The target is an acylphosphatase from an unclassified Nesterenkonia: MSDSPPETSADQPSRDARLLRISGRVQGVTYRASAARQAQRIGVDGWVRNTPDGDVEALVSGEATAVEEFISWCWSGPRPARVDAVAEQIPSSQQLAELDVVRDPGENSAAPKFSVRR

The starting design is a 94-residue minibinder: MSMAEEAFKLLVEKLRKKSKLIKVLSSELVDKERETYKIVYSIPGRKEKYYIWVMKIGENMVEIRASTGYIMRFPSNIEKQVDIAVKALEEAAQ

The site centres on the target strand running from Val83 to Gln89. The binder lays its fifth strand alongside it, with Ile71 and Arg73 making backbone hydrogen bonds to target Glu88 and Val86. The target's Trp75 sits on a nearby helix, and its N-terminal tail, from Asp3 to Pro6, rests on the binder's sheet. All structures and outcomes here are computational predictions, judged at the interface rather than measured.

Each candidate adds mutations to the template, the best design so far. Mutated residues always belong to the binder.

The first candidate has glutamate in place of Lys38, glutamine in place of Arg65 and alanine in place of Tyr70. The lysine forms a salt bridge with target Asp3, the arginine rests on target Pro5, and the tyrosine covers target Ala87 and Gln89. It ranks far worse, with no reliable binding position. Charge repulsion at Asp3 and lost packing could both contribute.

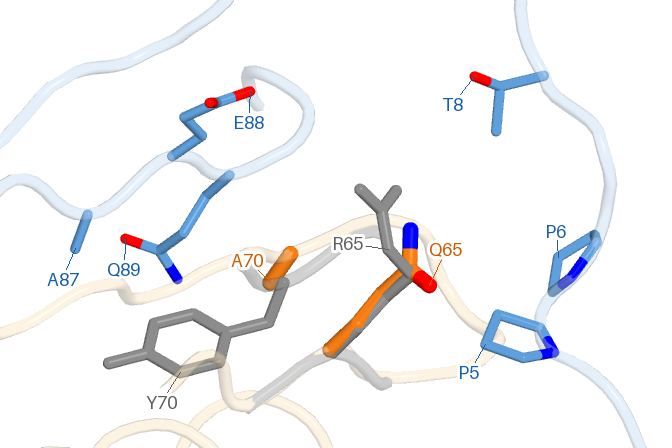
Gln65 and Ala70 overlaid on the template's pose near target Pro5, Ala87 and Gln89, with old side chains gray, new ones orange and target residues blue. These views use one predicted model apiece and draw its polar contacts as dashes; only those that persist from model to model count as bonds in the text.

Next come tyrosine in place of Met61, leucine in place of Phe74 and glutamate in place of Gln81. Met61 touches target Trp75, Phe74 touches target Ala85, and Gln81 grazes target Asp84 and Ala85. Computed binding drops sharply, and the complex becomes uncertain. An acid near Asp84 may be unwelcome, though either packing change could also be responsible.

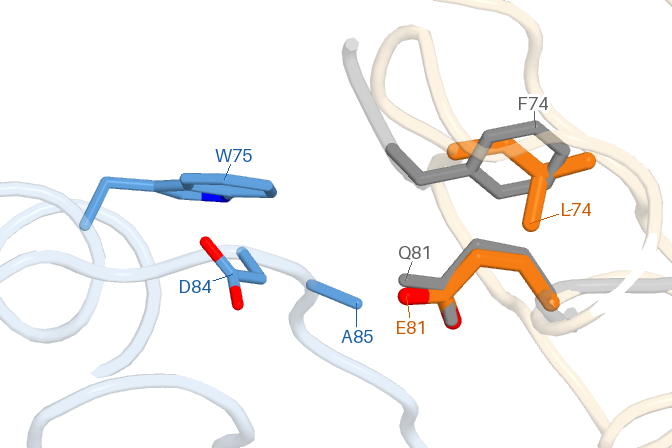
Leu74 and Glu81 overlaid on the template's pose, with target Trp75, Asp84 and Ala85.

Another candidate puts valine in place of Ile43, lysine in place of Arg73 and tyrosine in place of Gln81. Ile43 is a loop residue with no lasting target contact, Arg73 leans on target Trp75, and Gln81 reaches toward the site from the second helix. This one ranks better and becomes the template. Lys73 keeps arginine's contacts and Val43 stays uninvolved, while Tyr81 packs against target Ser23, Asp84 and Ala85. A broad ring covering that patch is the likeliest explanation, although the mutation is not tested alone.

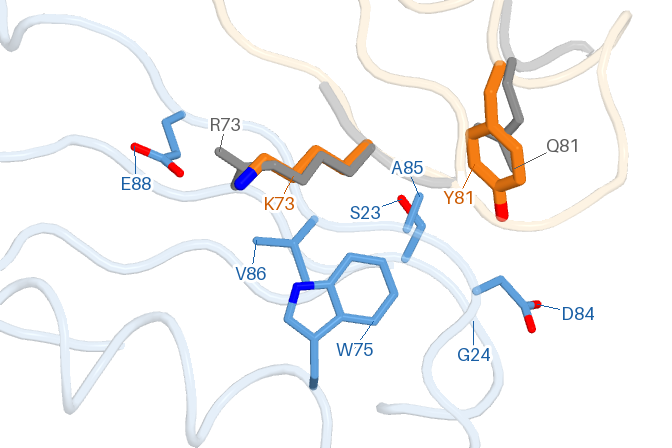
Lys73 and Tyr81 with target Ser23, Trp75, Asp84, Ala85 and Val86.

Onto this template go lysine in place of Val30, histidine in place of Thr36 and asparagine in place of Ile71. Val30 sits against target Asp3, which Thr36 only brushes, and Ile71 packs against its strand partner, target Glu88. The result is a much poorer predicted binder that cannot be placed with confidence. Asparagine favors strands less than the beta-branched isoleucine does, so it may weaken the pairing.

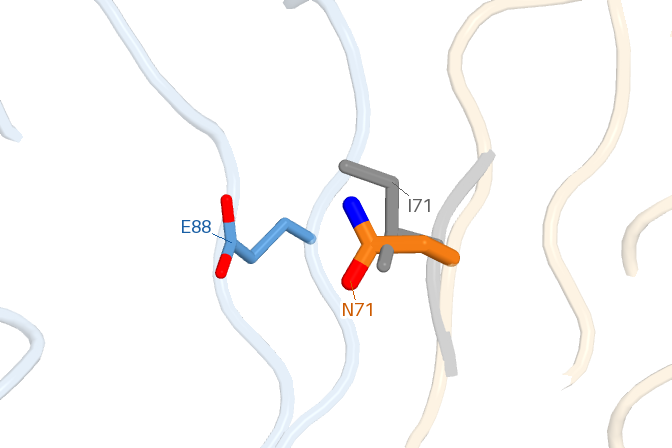
Asparagine in place of Ile71, beside target Glu88.

The next candidate carries alanine in place of Val30, isoleucine in place of Thr68 and leucine in place of Phe74. Val30 contacts target Asp3, the loop residue Thr68 skims target Ile90, and Phe74 here lightly touches target Trp75, Asp84 and Ala85. It ranks far worse, without a dependable pose. Leu74 has now appeared in two large losses, which hints that the ring matters, but such light contacts do not explain the size of the drop.

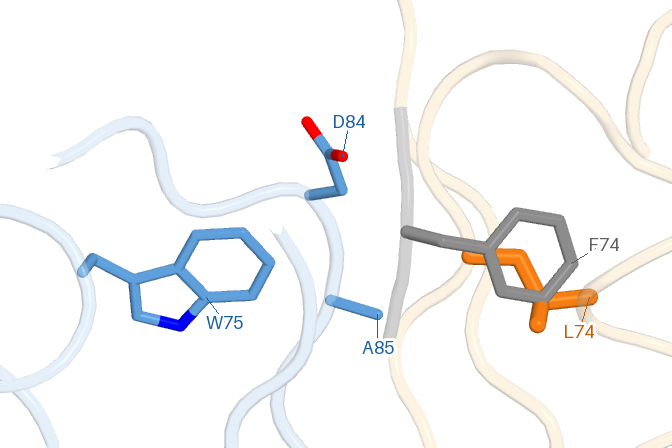
Leu74 overlaid on the template's pose, near target Trp75, Asp84 and Ala85.

Now consider tyrosine in place of Trp53, aspartate in place of Met61 and alanine in place of Tyr81. Trp53, on the third strand, hydrogen-bonds to the backbone of target Asp3 and supports target Ser4, Pro5 and Pro6. Met61 meets target Trp75, and Tyr81 covers the patch around target Ser23. Computed binding falls steeply, and no clear pose emerges. All three side chains shrink, probably removing packing across the site, and aspartate brings a charge to a nonpolar contact.

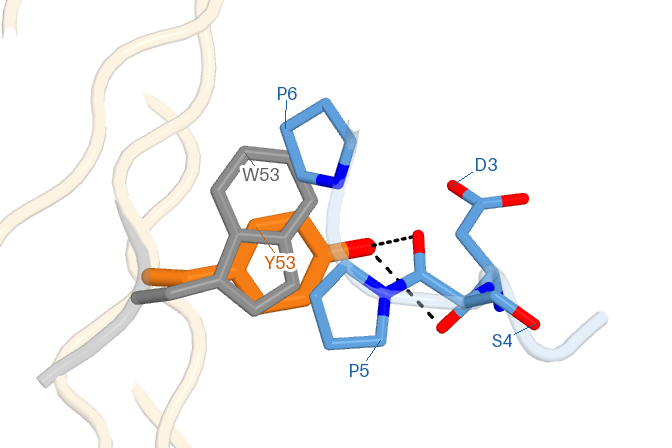
Tyrosine in place of Trp53, with target Asp3, Ser4, Pro5 and Pro6.

A pair of mutations follows: asparagine in place of Thr68, which skims target Ile90, and methionine in place of Ile84, a second-helix residue with no consistent target contact. The pair makes a better predicted binder, and both are carried forward. Asn68 still only skims Ile90, while Met84 just reaches target Ser23 and Asp55. Methionine's longer, flexible chain may help, but these faint contacts leave the gain largely unexplained.

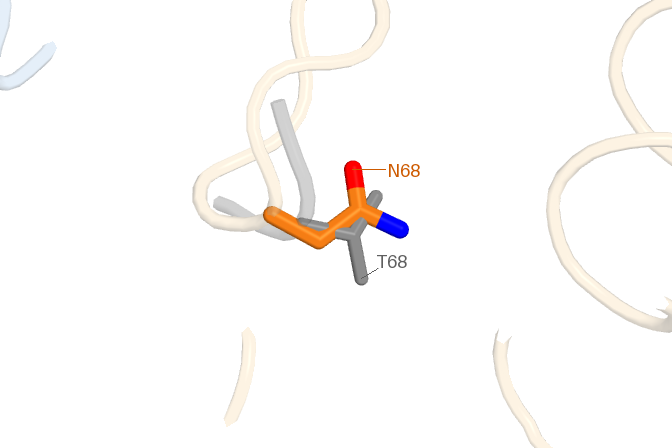
Asparagine in place of Thr68, with no target residue close enough to draw.

The following candidate has asparagine in place of Tyr70, arginine in place of Phe74 and lysine in place of Tyr81. The first ring lies on target Ala87 and Gln89, and the other two meet at target Ala85. It ranks far below the template, and its placement is unreliable. Alanines offer small nonpolar surfaces, which probably suit rings better than polar or charged groups.

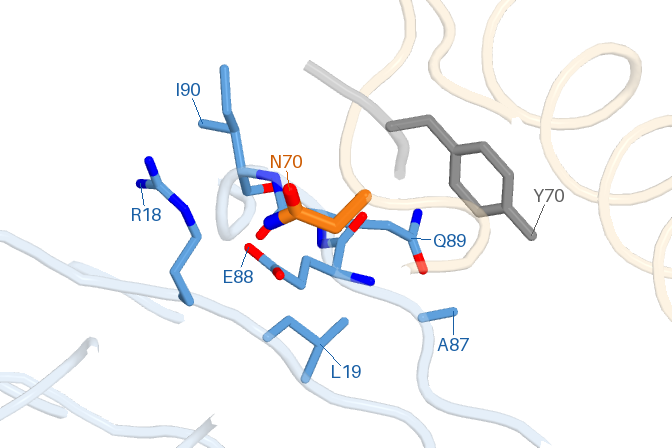
Asn70 overlaid on the template's pose, near target Ala87, Glu88, Gln89 and Ile90.

Then come lysine in place of Trp53, lysine in place of Arg65 and valine in place of Phe74. Trp53 and Arg65 both touch target Pro5, while Phe74 rests on target Ala85. Computed binding goes far down, leaving no convincing complex. Proline stacks well on aromatic rings, so the tail may have lost its platform, though the smaller side chain at position 74 is also a suspect.

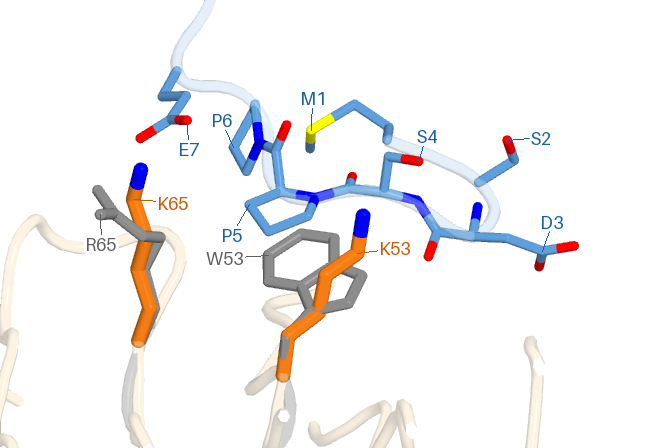
Lys53 and Lys65 overlaid on the template's pose, with the target's tail from Met1 to Glu7.

Within the fifth strand, a candidate places arginine in place of Tyr70 and phenylalanine in place of Met72. Both original residues pack against target Ala87, and Tyr70 also reaches target Gln89. This is a far poorer predicted binder, with an uncertain pose. Arginine may cover the alanine badly, or a rigid ring may not fit where methionine can bend.

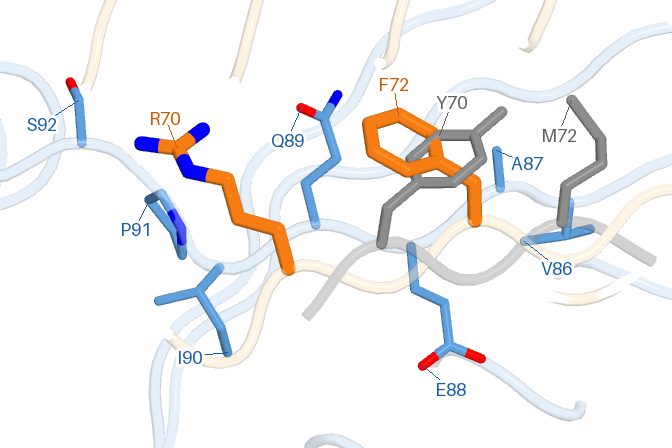
Arg70 and Phe72 with the target segment from Val86 to Ser92.

The next set is glutamate in place of Lys38, phenylalanine in place of Met55 and aspartate in place of Ile71. In this template Lys38 hydrogen-bonds to the backbone of target Ser2, Met55 touches target Pro5, and Ile71 pairs with target Glu88. The candidate ranks much worse and finds no trustworthy position. Repulsion is plausible, since the new acids would lie near target Asp3 and Glu88, and aspartate is also a poor strand former.

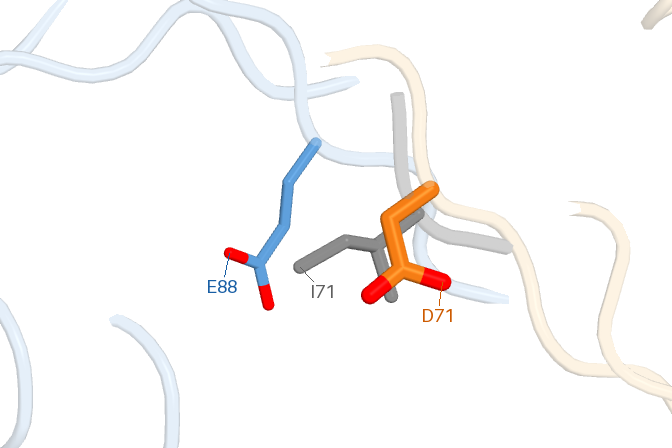
Aspartate in place of Ile71, beside target Glu88.

Another candidate brings asparagine in place of Lys9, threonine in place of Pro75 and threonine in place of Ser76. Pro75, in the loop after the fifth strand, grazes target Asp84. Neither Ser76 nor Lys9, on the first helix, keeps contact with the target. Computed binding goes up, and all three mutations join the template. Thr75 now hydrogen-bonds to the backbone of target Asp84, Thr76 packs against the same residue, and Asn9 stays out of the interface. Unlike proline, threonine has a backbone NH to donate, so the gain may come from extending the strand pairing, though no candidate isolates this change.

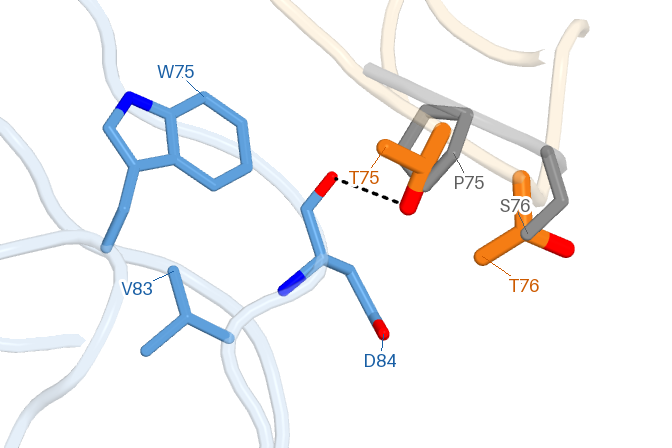
Thr75 and Thr76 with target Trp75, Val83 and Asp84.

Back on the fifth strand, the mutations are glutamate in place of Ile71, tyrosine in place of Met72 and arginine in place of Lys73. The old residues contact target Glu88, Ala87 and Trp75, respectively. This candidate ranks far worse. The backbone pairing survives, but Glu71 sits close to the like-charged Glu88, and while Tyr72 packs on Ala87, Tyr70 no longer does. New hydrogen bonds from Arg65 to the backbone of target Pro6 and from Tyr81 to target Asp84 do not compensate. Arg73 repeats its contacts from the starting design, so repulsion at 71 and crowding at 72 are likelier causes.

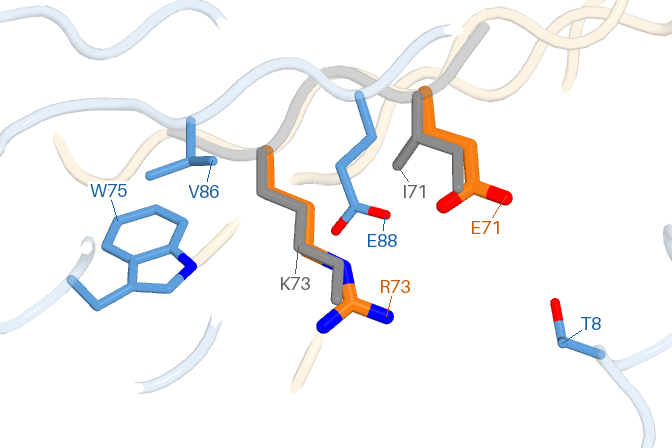
Glu71 and Arg73 with target Thr8, Trp75, Val86 and Glu88.

Next are threonine in place of Asn68, at the fringe of target Ile90, and phenylalanine in place of Tyr81, which covers target Ser23, Asp84 and Ala85. Computed binding is essentially unchanged, and the template stays. Both new residues keep their predecessors' contacts, suggesting that the ring at position 81 matters more than its hydroxyl.

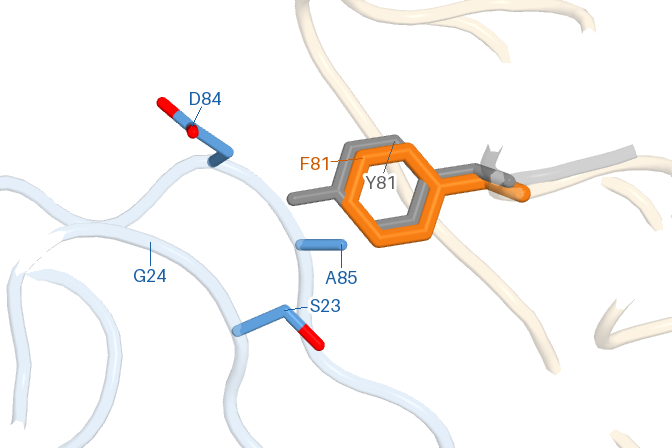
Phenylalanine in place of Tyr81, with target Ser23, Gly24, Asp84 and Ala85.

A further candidate has isoleucine in place of Thr36, methionine in place of Gly69 and leucine in place of Tyr81. Thr36 has no steady partner here, Gly69 begins the fifth strand in light contact with target Glu88, Gln89 and Ile90, and Tyr81 occupies its patch by target Ser23. It is a much poorer predicted binder, with no well-defined pose. There may be little room for a side chain at 69, and leucine lacks tyrosine's flat face.

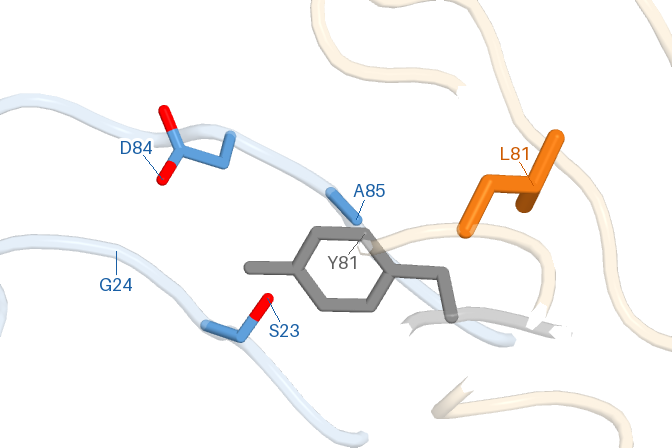
Leucine in place of Tyr81, with target Ser23, Gly24, Asp84 and Ala85.

Glutamine in place of Gly69 is then combined with serine in place of Asn77 and tryptophan in place of Tyr81. Gly69 lies near target Ile90, and the loop residue Asn77 brushes target Asp84, against which Tyr81 packs. Computed binding goes down heavily. Gln69 packs on Ile90, but Ser77 loses contact and Trp81 keeps only target Ser23 and Ala85. Elsewhere, Val30, Met55 and Tyr70 lose their packing on target Asp3, Pro5 and Ala87, suggesting that added bulk at 69 or 81 shifts the binder.

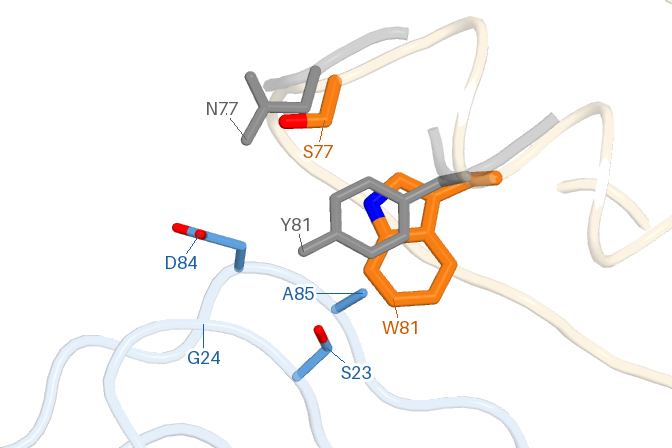
Trp81 and Ser77 with target Ser23, Gly24, Asp84 and Ala85.

The best design overall carries Asn9, Val43, Asn68, Lys73, Thr75, Thr76, Tyr81 and Met84. It ranks far better than the start, and its interface is confidently predicted.

Its sequence is: MSMAEEAFNLLVEKLRKKSKLIKVLSSELVDKERETYKIVYSVPGRKEKYYIWVMKIGENMVEIRASNGYIMKFTTNIEKYVDMAVKALEEAAQ

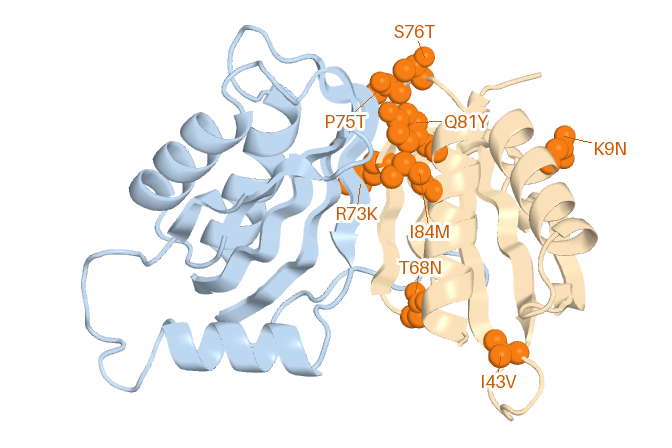
The final complex, with the target pale blue, the binder pale orange and the side chains that differ from the start as orange spheres.

Against this target, the predictions favor a binder strand that pairs with target Glu88, Val86 and Asp84 through positions 71, 73 and 75. That means a nonpolar strand former such as isoleucine at 71, a long lysine or arginine at 73 to join Met61 on target Trp75, and threonines at 75 and 76. Around the strand, they favor Tyr70 and a flexible Met72 on target Ala87, Phe74 on target Ala85, and tyrosine or phenylalanine at 81. The target's tail is best accommodated by Trp53, Met55 and Arg65 around its Pro5, with Val30 and a positive Lys38 at its Asp3.

Because the mutations come in groups, the warnings are inferences. The predictions disfavor acids facing target Asp3, Asp84 or Glu88, smaller or charged replacements for the interface's aromatic rings, extra bulk at 69 or 72, and a ring as large as tryptophan at 81.